Student: The target is a DUF523 domain-containing protein from Spirochaetales.

Target sequence: MKKDTLVISACLAGSCCRYDGSSAPLSCLNELAEVFELIALCPEQLGGLPSPRPCAELVAGRVLTKDGSDLTEAFLKGARTSLSLARAQGCRAALLMERSPSCGSTCVYDGTFSGTLVEGEGIFASLLREQGFSLYTPKTIDALMKASTALCGSGPR

Starting minibinder: NPVEESLEELRRLKRQFEENYRKNGPLRASYSLQNLLYTRFPDLAEKFGAARDLREAREKGPEAFDELFEKYARGLQ

Predicted starting complex, target first:
Amino acid sequence: MKKDTLVISACLAGSCCRYDGSSAPLSCLNELAEVFELIALCPEQLGGLPSPRPCAELVAGRVLTKDGSDLTEAFLKGARTSLSLARAQGCRAALLMERSPSCGSTCVYDGTFSGTLVEGEGIFASLLREQGFSLYTPKTIDALMKASTALCGSGPR
Amino acid sequence: NPVEESLEELRRLKRQFEENYRKNGPLRASYSLQNLLYTRFPDLAEKFGAARDLREAREKGPEAFDELFEKYARGLQ
């Protein structure tokens, strides 16, 4: 039986691609892989950024490090590349890491480098939402699993 | 030379994959490799269909991963 494809932040699938070199593997990764064909992508690495790398936050539409380095073009390159790959695989939904300036879909850090969160979206999450993707986080996996027959499986050919 | 540099990068990815496979199993290792193939060898990963190749390798068993790395090595030459 053909599984619906799902974008997943590569760190949630166990890749050590976060800014600090860590991963954040989901305990339910096996269960997700039984339901979905997972397309594991890290937009920041696809944009040419290493892991580890300096921490960055969204500041007035730019992605900046605390020292003021501007990573916006790398983030945009990575987001566009990731979208192209997601589309080539027929993905219509994404399970994204929280708070990330790329993948955050409900909240992001506010650009003060103080650990303060605000409502907002990262660069990749925003692009995906503009393109009609349904976005999920680790906190909404139950909703993703419930929707799997209605959202990802109903796409055109 | 650029071909040899690419082959050395592929060998590094293979070593990383083998360690990850031992530590975390084929599922996590293959998703990490999927991301790295798209990042490091985007033209070949799209040409060959890295996501599909890795899914099929998981279904077939460990020798299929060796065949996948040999396929990429041939594609770089």
């Amino acid at each position: 039986m053909k599984k619906d494809t799902l974008v997943i932040s590569a760190c949630l699938a166990g890749s050590c691609c976060r800014y600090d070199g860590s991963s954040a593997p989901l305990s339910c990764l096996n269960e997700l892989a039984e339901v979905f064909e997972l397309i594991a992508l890290c937009p920041e690495q696809l944009g040419g950024l290493p892991s580890p790398r300096p921490c960055a936050e969204l500041v007035a539409g730019r992605v900046l490090t605390k020292d003021g380095s501007d990573l916006t073009e790398a983030f945009l390159k990575g987001a566009r590349t990731s979208l192209s790959l997601a589309r080539a695989q027929g993905c219509r939904a994404a399970l994204l890491m929280e708070r990330s300036p790329s993948c955050g879909s409900t909240c992001v850090y506010d650009g003060t480098f103080s650990g303060t969160l605000v409502e907002g979206e990262g660069i990749f999450a925003s692009l995906l939402r503009e393109q009609g993707f349904s976005l999920y986080t680790p906190k909404t996996i139950d909703a993703l699993m419930k929707a799997s027959t209605a959202l990802c499986g109903s796409g055109p050919r | 030379n650029p071909v040899e540099e690419s082959l050395e990068e592929l060998r590094r990815l293979k070593r990383q994959f083998e360690e990850n496979y031992r530590k975390n199993g084929p599922l996590r290792a293959s998703y990490s490799l999927q991301n790295l193939l798209y990042t490091r060898f985007p033209d070949l990963a799209e040409k060959f269909g890295a996501a599909r190749d890795l899914r099929e390798a998981r279904e077939k068993g460990p020798e299929a991963f060796d065949e996948l790395f040999e396929k990429y090595a041939r594609g770089l030459q």

Tutor: All structures and binding effects here are predicted by computation rather than measured in a laboratory.

Student: What does R28->K + Q34->L + Y38->D do to the binder?

Tutor: R28 rests against target P25, Q34 hydrogen-bonds to the backbone of target A40, and Y38 lies against target L85. With the mutations, predicted binding is far weaker, and no reliable binding arrangement emerges. Leucine's side chain cannot hydrogen-bond, and aspartate puts a charge beside a nonpolar surface. Either could hurt, but their effects aren't separated.

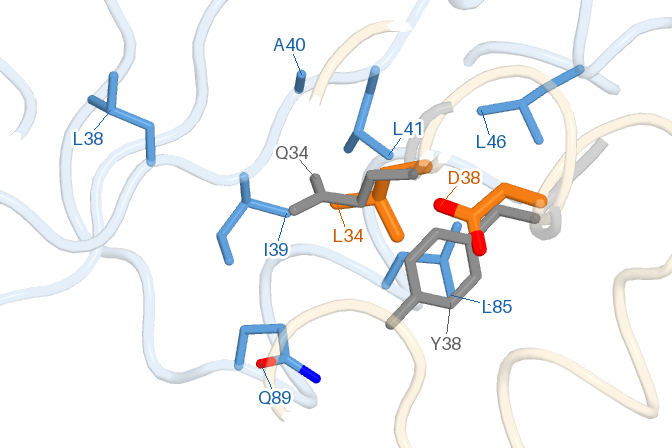
Q34->L + Y38->D overlaid on the earlier pose near target A40, L41 and L85, with old side chains gray, new ones orange and target residues blue. Only one of the repeated predictions is pictured each time, with dashes for its possible hydrogen bonds; only those that persist from model to model count as bonds in the text.

Student: Binder L27 touches target L29, N30 and A33. What about L27->F?

Tutor: Predicted affinity falls. Phenylalanine keeps target N30 and A33 but loses L29, so a flat ring may fit this helical surface less well than branched leucine.

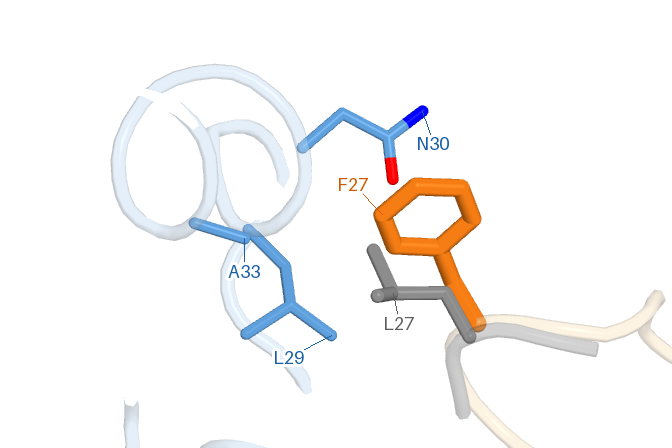
L27->F beside target L29, N30 and A33.

Student: And E46->D, where the glutamate leans on target L85?

Tutor: Predicted binding is about the same, and the mutation isn't adopted. The shorter aspartate makes no lasting target contact, which suggests that glutamate's contact contributes little.

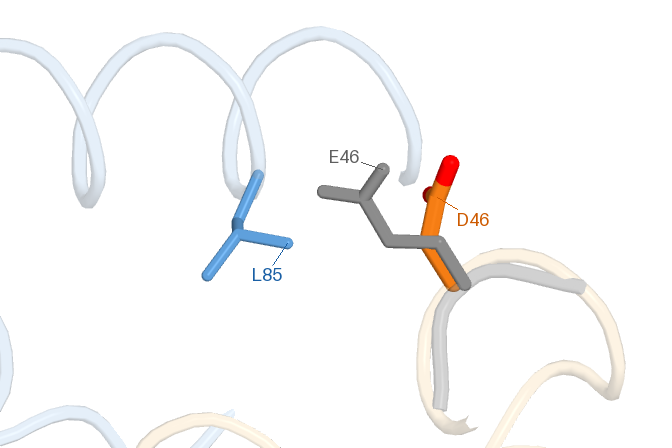
E46->D near target L85.

Student: T39, on the binder's second helix, only grazes target Q45 and L46. How does T39->W fare?

Tutor: It is predicted to be harmful. Tryptophan presses against both residues and hydrogen-bonds to the backbone of target Q45, but binder Q34 loses its bond to target A40. The bulky ring may nudge the helix out of position.

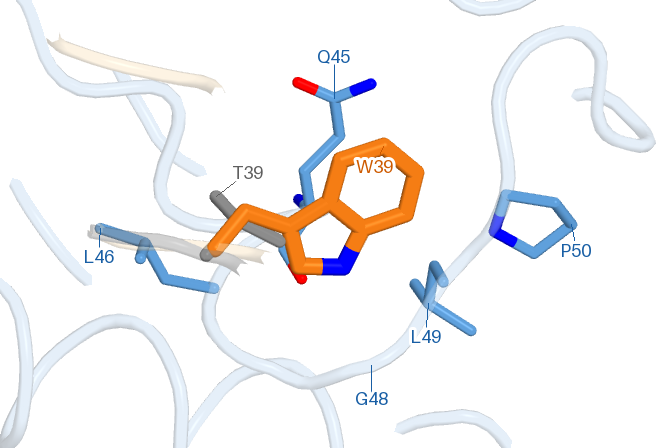
T39->W with target Q45, L46 and P50.

Student: What happens with R28->K alone, at the position touching target P25?

Tutor: It is predicted to be harmless, with no clear gain, so arginine stays. Lysine settles against target L29 instead, and either long, positive side chain seems acceptable. That points to the mutations at 34 and 38 as the likelier trouble in the first variant.

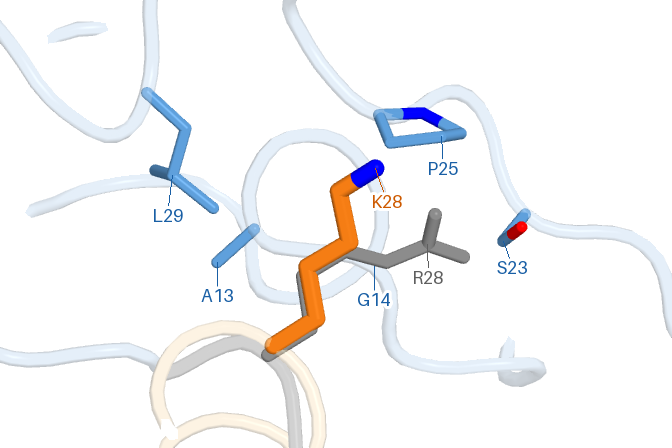
R28->K near target P25 and L29.

Student: Q34->N shortens the side chain that bonds to the backbone of target A40. What follows?

Tutor: Predicted binding is weaker. Asparagine keeps the bond and sits against A40, while binder Y38 gains target I39 and L41, so the contacts don't explain the loss. Perhaps the shorter reach strains the fit.

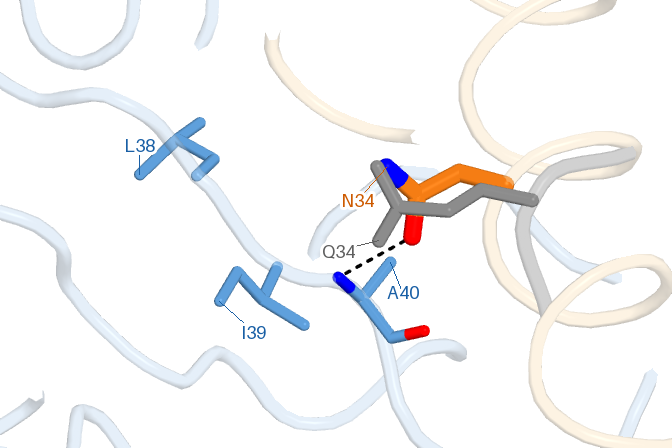
Q34->N beside target L38, I39 and A40.

Student: How about S32->N + N35->D + E46->Y?

Tutor: S32 touches target S15, and E46 touches target L85. N35 meets target A10 and hydrogen-bonds to target Q45 and the C42 backbone. Predicted affinity falls for this variant, and its placement on the target is uncertain. Aspartate lacks asparagine's hydrogen-bond donor and could disrupt that network, though the other mutations may share the blame.

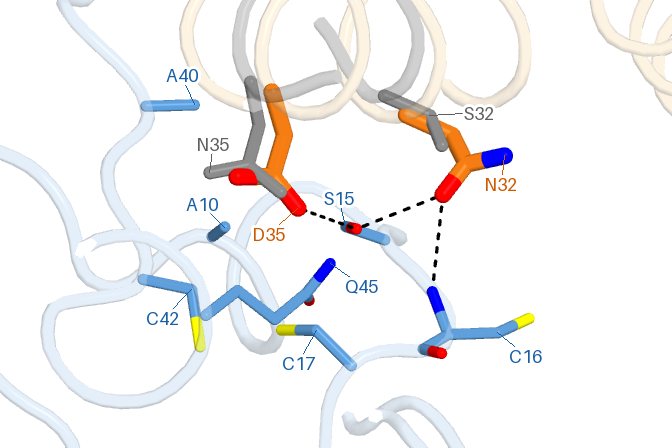
S32->N + N35->D near target A10, S15, C42 and Q45.

Student: G49 sits in a binder loop with no stable target contact. What does G49->N do?

Tutor: Predicted binding is stronger, making this the best design so far. Asparagine hydrogen-bonds to target Q89. The gain plausibly comes from reaching a polar partner that glycine, with no side chain, leaves unused.

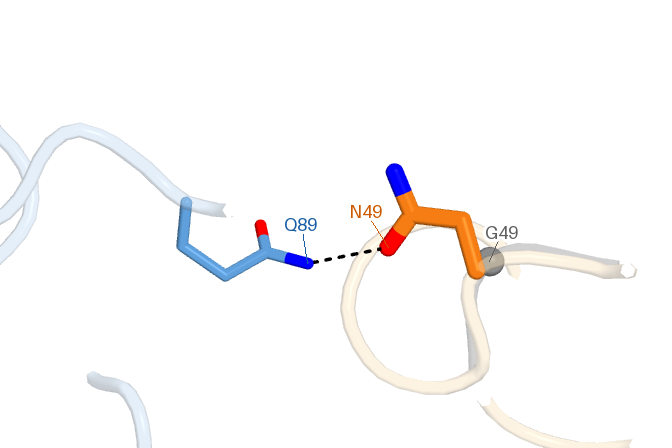
G49->N with target Q89.

Student: Building on that, what about Y31->R + Y38->H? Y31 lies against target A13, L38 and A40, and Y38 against target L85.

Tutor: Predicted affinity falls sharply, leaving no trustworthy picture of the complex. Both tyrosines cover nonpolar surfaces, which charged arginine and smaller, polar histidine probably suit poorly. Their separate shares are unknown.

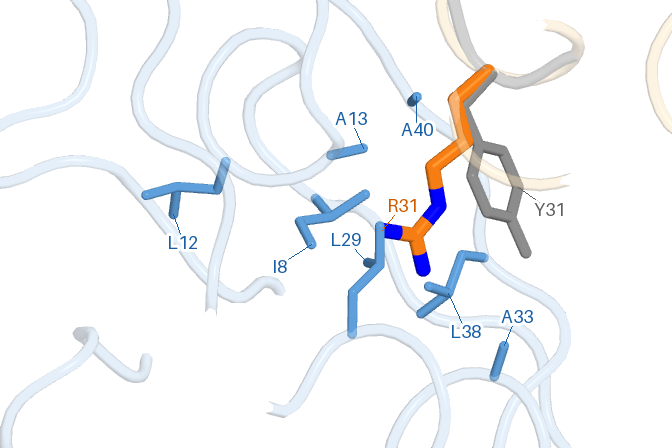
Y31->R overlaid on the earlier pose among target A13, L29, L38 and A40.

Student: What comes of E46->Y + N49->H + A51->K?

Tutor: Beforehand, E46 touches target L85, N49 bonds to target Q89, and A51 just brushes target E37, I39 and Q89. The combination is predicted to be very harmful. Tyrosine keeps L85, and lysine contacts E37, I39 and Q89, forming a salt bridge to E37 and a hydrogen bond to Q89. Histidine, however, loses hold of the target. That loss, or crowding by lysine, may outweigh the new interactions.

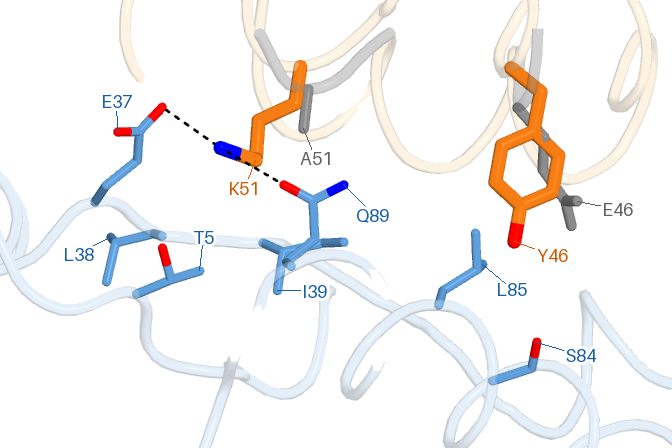
E46->Y + A51->K near target E37, I39, L85 and Q89.

Student: And S32->A, where serine touches target S15?

Tutor: Predicted binding weakens. Alanine still touches S15, so the contacts offer no clear explanation. A methyl group may suit this polar spot less well than serine's side chain.

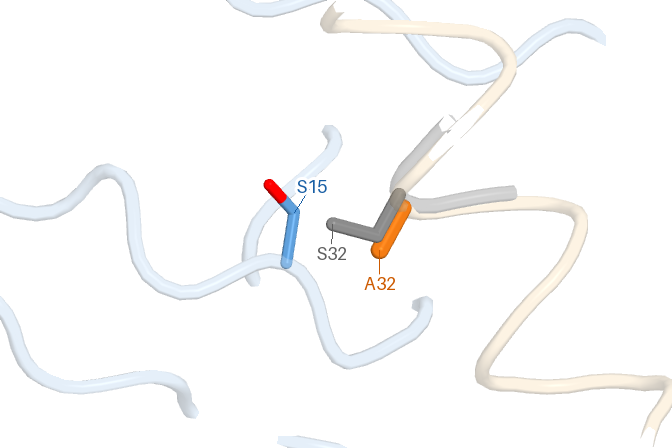
S32->A beside target S15.

Student: What about Q34->W + A51->L? Q34 bonds to target A40, and A51 skims target E37, I39 and Q89.

Tutor: Together they are predicted to be harmful. Tryptophan keeps the backbone bond and lies against target I39 and A40, while leucine reaches target L85 and Q89. Elsewhere, binder Y31 gains target L29, binder N35 trades target A10 for A40 and L41, and binder L27 loses target L29 and N30. The added bulk seems to shift how the second helix sits.

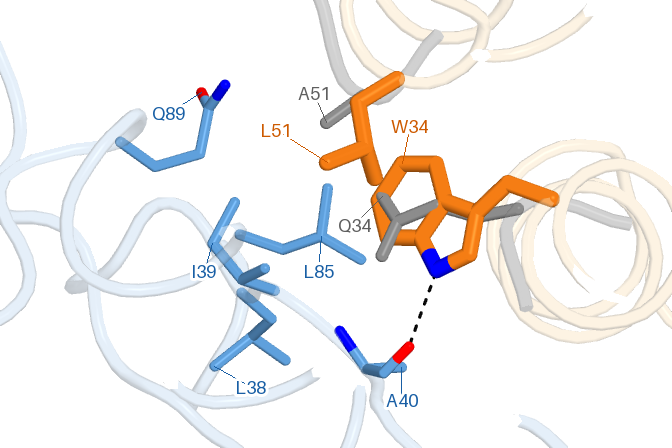
Q34->W + A51->L with target I39, A40, L85 and Q89.

Student: R28 rests on target P25, and R58 has a glancing contact with target E37. How does R28->A + R58->H turn out?

Tutor: Predicted binding is much weaker. Alanine only grazes target A13 and G14, and histidine has no persistent contact. Losing reach at 28 or positive charge near target E37 could each matter.

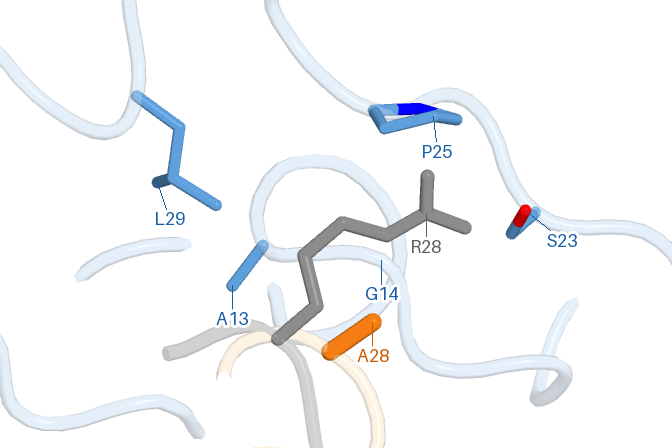
R28->A near target A13, G14 and P25.

Student: Neither Q16 nor L36 on the binder holds a target contact. What does Q16->E + L36->Q do?

Tutor: Predicted affinity rises, and both mutations join N49 in the best design so far. Q36 hydrogen-bonds to target Q45, already a partner of binder N35, while E16 stays off the interface. Extending that polar network is the likelier cause, though neither mutation is tested alone.

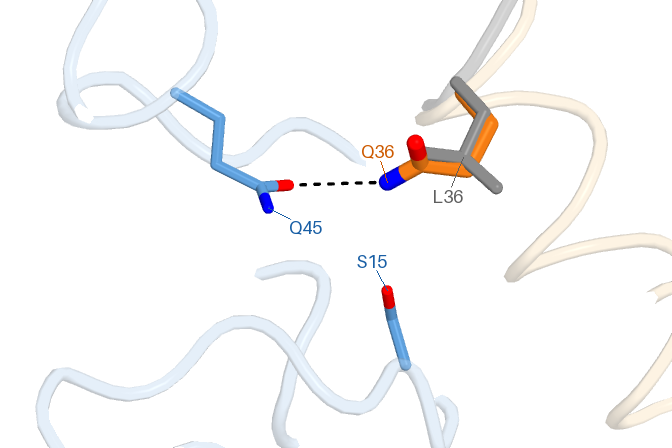
L36->Q with target S15 and Q45.

Student: From there, what about E8->A + S32->A + R40->K? Of these, only S32 touches the target, at S15.

Tutor: This variant's predicted binding is weaker. A32 still meets target S15, and the other two remain out of contact. The result echoes S32->A alone, making that mutation the main suspect.

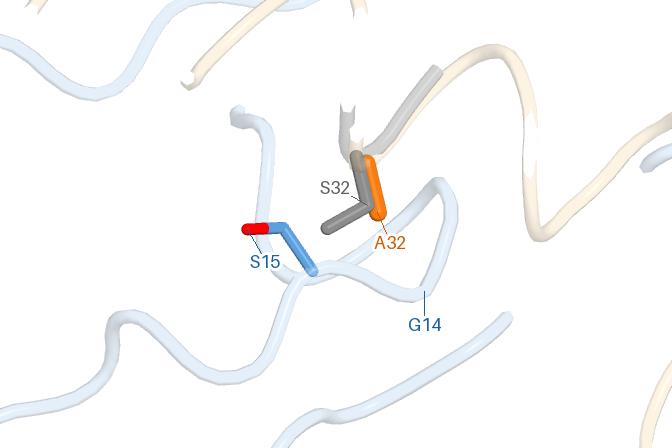
S32->A beside target G14 and S15.

Student: And R28->K + S32->G + E46->L, whose original residues touch target P25, S15 and L85 respectively?

Tutor: Predicted affinity holds roughly level, so the best design so far stands. Lysine touches target G14 and P25, glycine scarcely reaches S15, and leucine covers target L85, A88 and Q89. Binder Y31 gains target L29, and binder Y38 gains target L41 and a bond to Q89. Meanwhile binder N49 loses its Q89 bond, and binder L27 loses target A33. Gains and losses may cancel, so glycine isn't necessarily harmless alone.

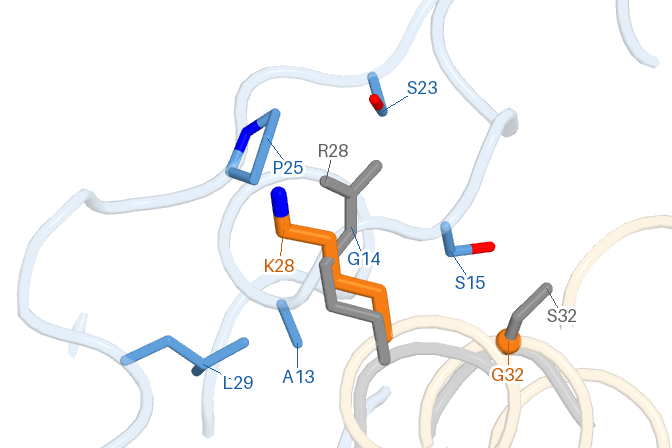
R28->K + S32->G near target G14, S15 and P25.

Student: What happens with E46->A + L68->A? E46 touches target L85, while L68 has no regular target partner.

Tutor: Predicted affinity falls steeply. Neither alanine holds a target contact. Binder N49 again loses target Q89 and binder L27 loses target A33, although binder Y31 and Y38 gain target L29 and L41 respectively. Unlike leucine at 46, alanine offers nothing to offset those losses, which may explain part of the drop.

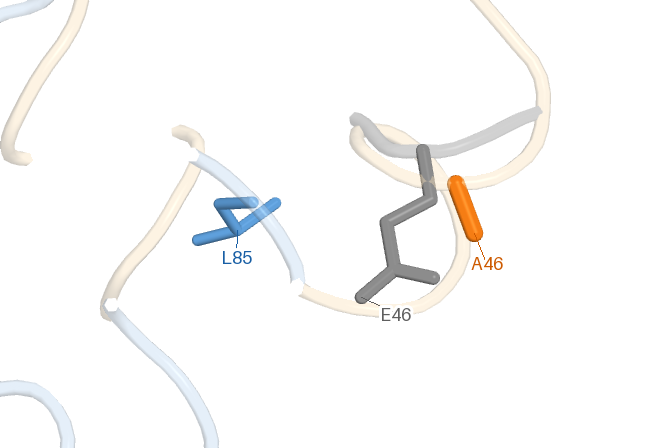
E46->A near target L85.

Student: How about R40->K + A50->F + L68->A, at binder positions that have no consistent target contact?

Tutor: The set is predicted to be helpful and becomes the best design so far. None of the new side chains engages the target. Still, binder Y31 gains target L29 and binder Y38 gains target I39 and L41, while binder L27 loses target A33 and binder E46 loses target L85. Similar gains appear in variants with weaker predicted binding, so contacts don't settle the cause. Altered packing within the binder is possible, but no single mutation can take the credit. L68->A is evidently tolerable in this company.

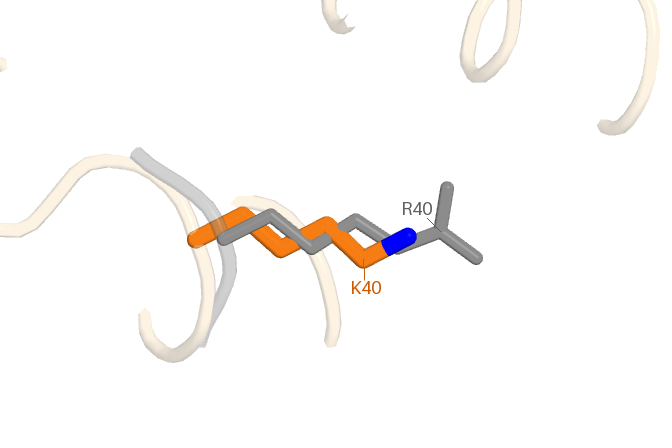
R40->K, with no target residue close enough to be drawn.

Student: Which design is best overall?

Tutor: That one, carrying Q16->E + L36->Q + R40->K + G49->N + A50->F + L68->A. Its predicted binding is far stronger than the starting design's, and its interface is modelled with confidence.

Final sequence: NPVEESLEELRRLKREFEENYRKNGPLRASYSLQNQLYTKFPDLAEKFNFARDLREAREKGPEAFDEAFEKYARGLQ

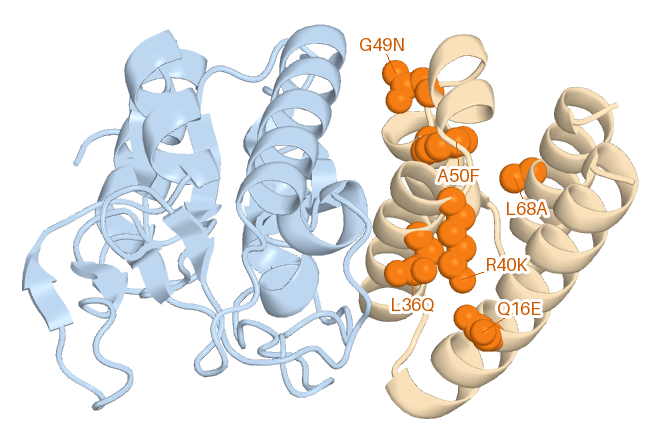
The whole final complex, with the target pale blue, the binder pale orange and side chains that differ from the start as orange spheres.

Student: So what does this target want from a binder?

Tutor: The predictions favor an interface carried by the binder's second helix, with nonpolar and polar parts. Leucine at 27 meets target L29 and N30. Tyrosine at 31 covers target A13, L29, A33, L38 and A40, and tyrosine at 38 covers target I39, L41 and L85.

Between the tyrosines, the predictions favor neutral amides. Glutamine at 34 bonds to the target backbone at L38 and A40, asparagine at 35 to target S15, Q45 and the C42 backbone, and glutamine at 36 to target Q45. Around them, they favor a long positive residue at 28, serine at 32, threonine at 39 and asparagine at 49 for target Q89. Binder A51 and R55 meet target E37, the arginine through a salt bridge that no variant tests. Position 46 tolerates aspartate, and leucine in combination.

The predictions argue against phenylalanine at 27, alanine at 32, asparagine at 34 and tryptophan at 39. With less certainty, since the mutations come in groups, they also disfavor charges at 31, 35 and 38, alanine at 28, and bulk at 34 and 51. Extra contacts often accompany weaker predicted binding, so the additions they favor are modest polar ones that leave the existing hydrogen bonds in place.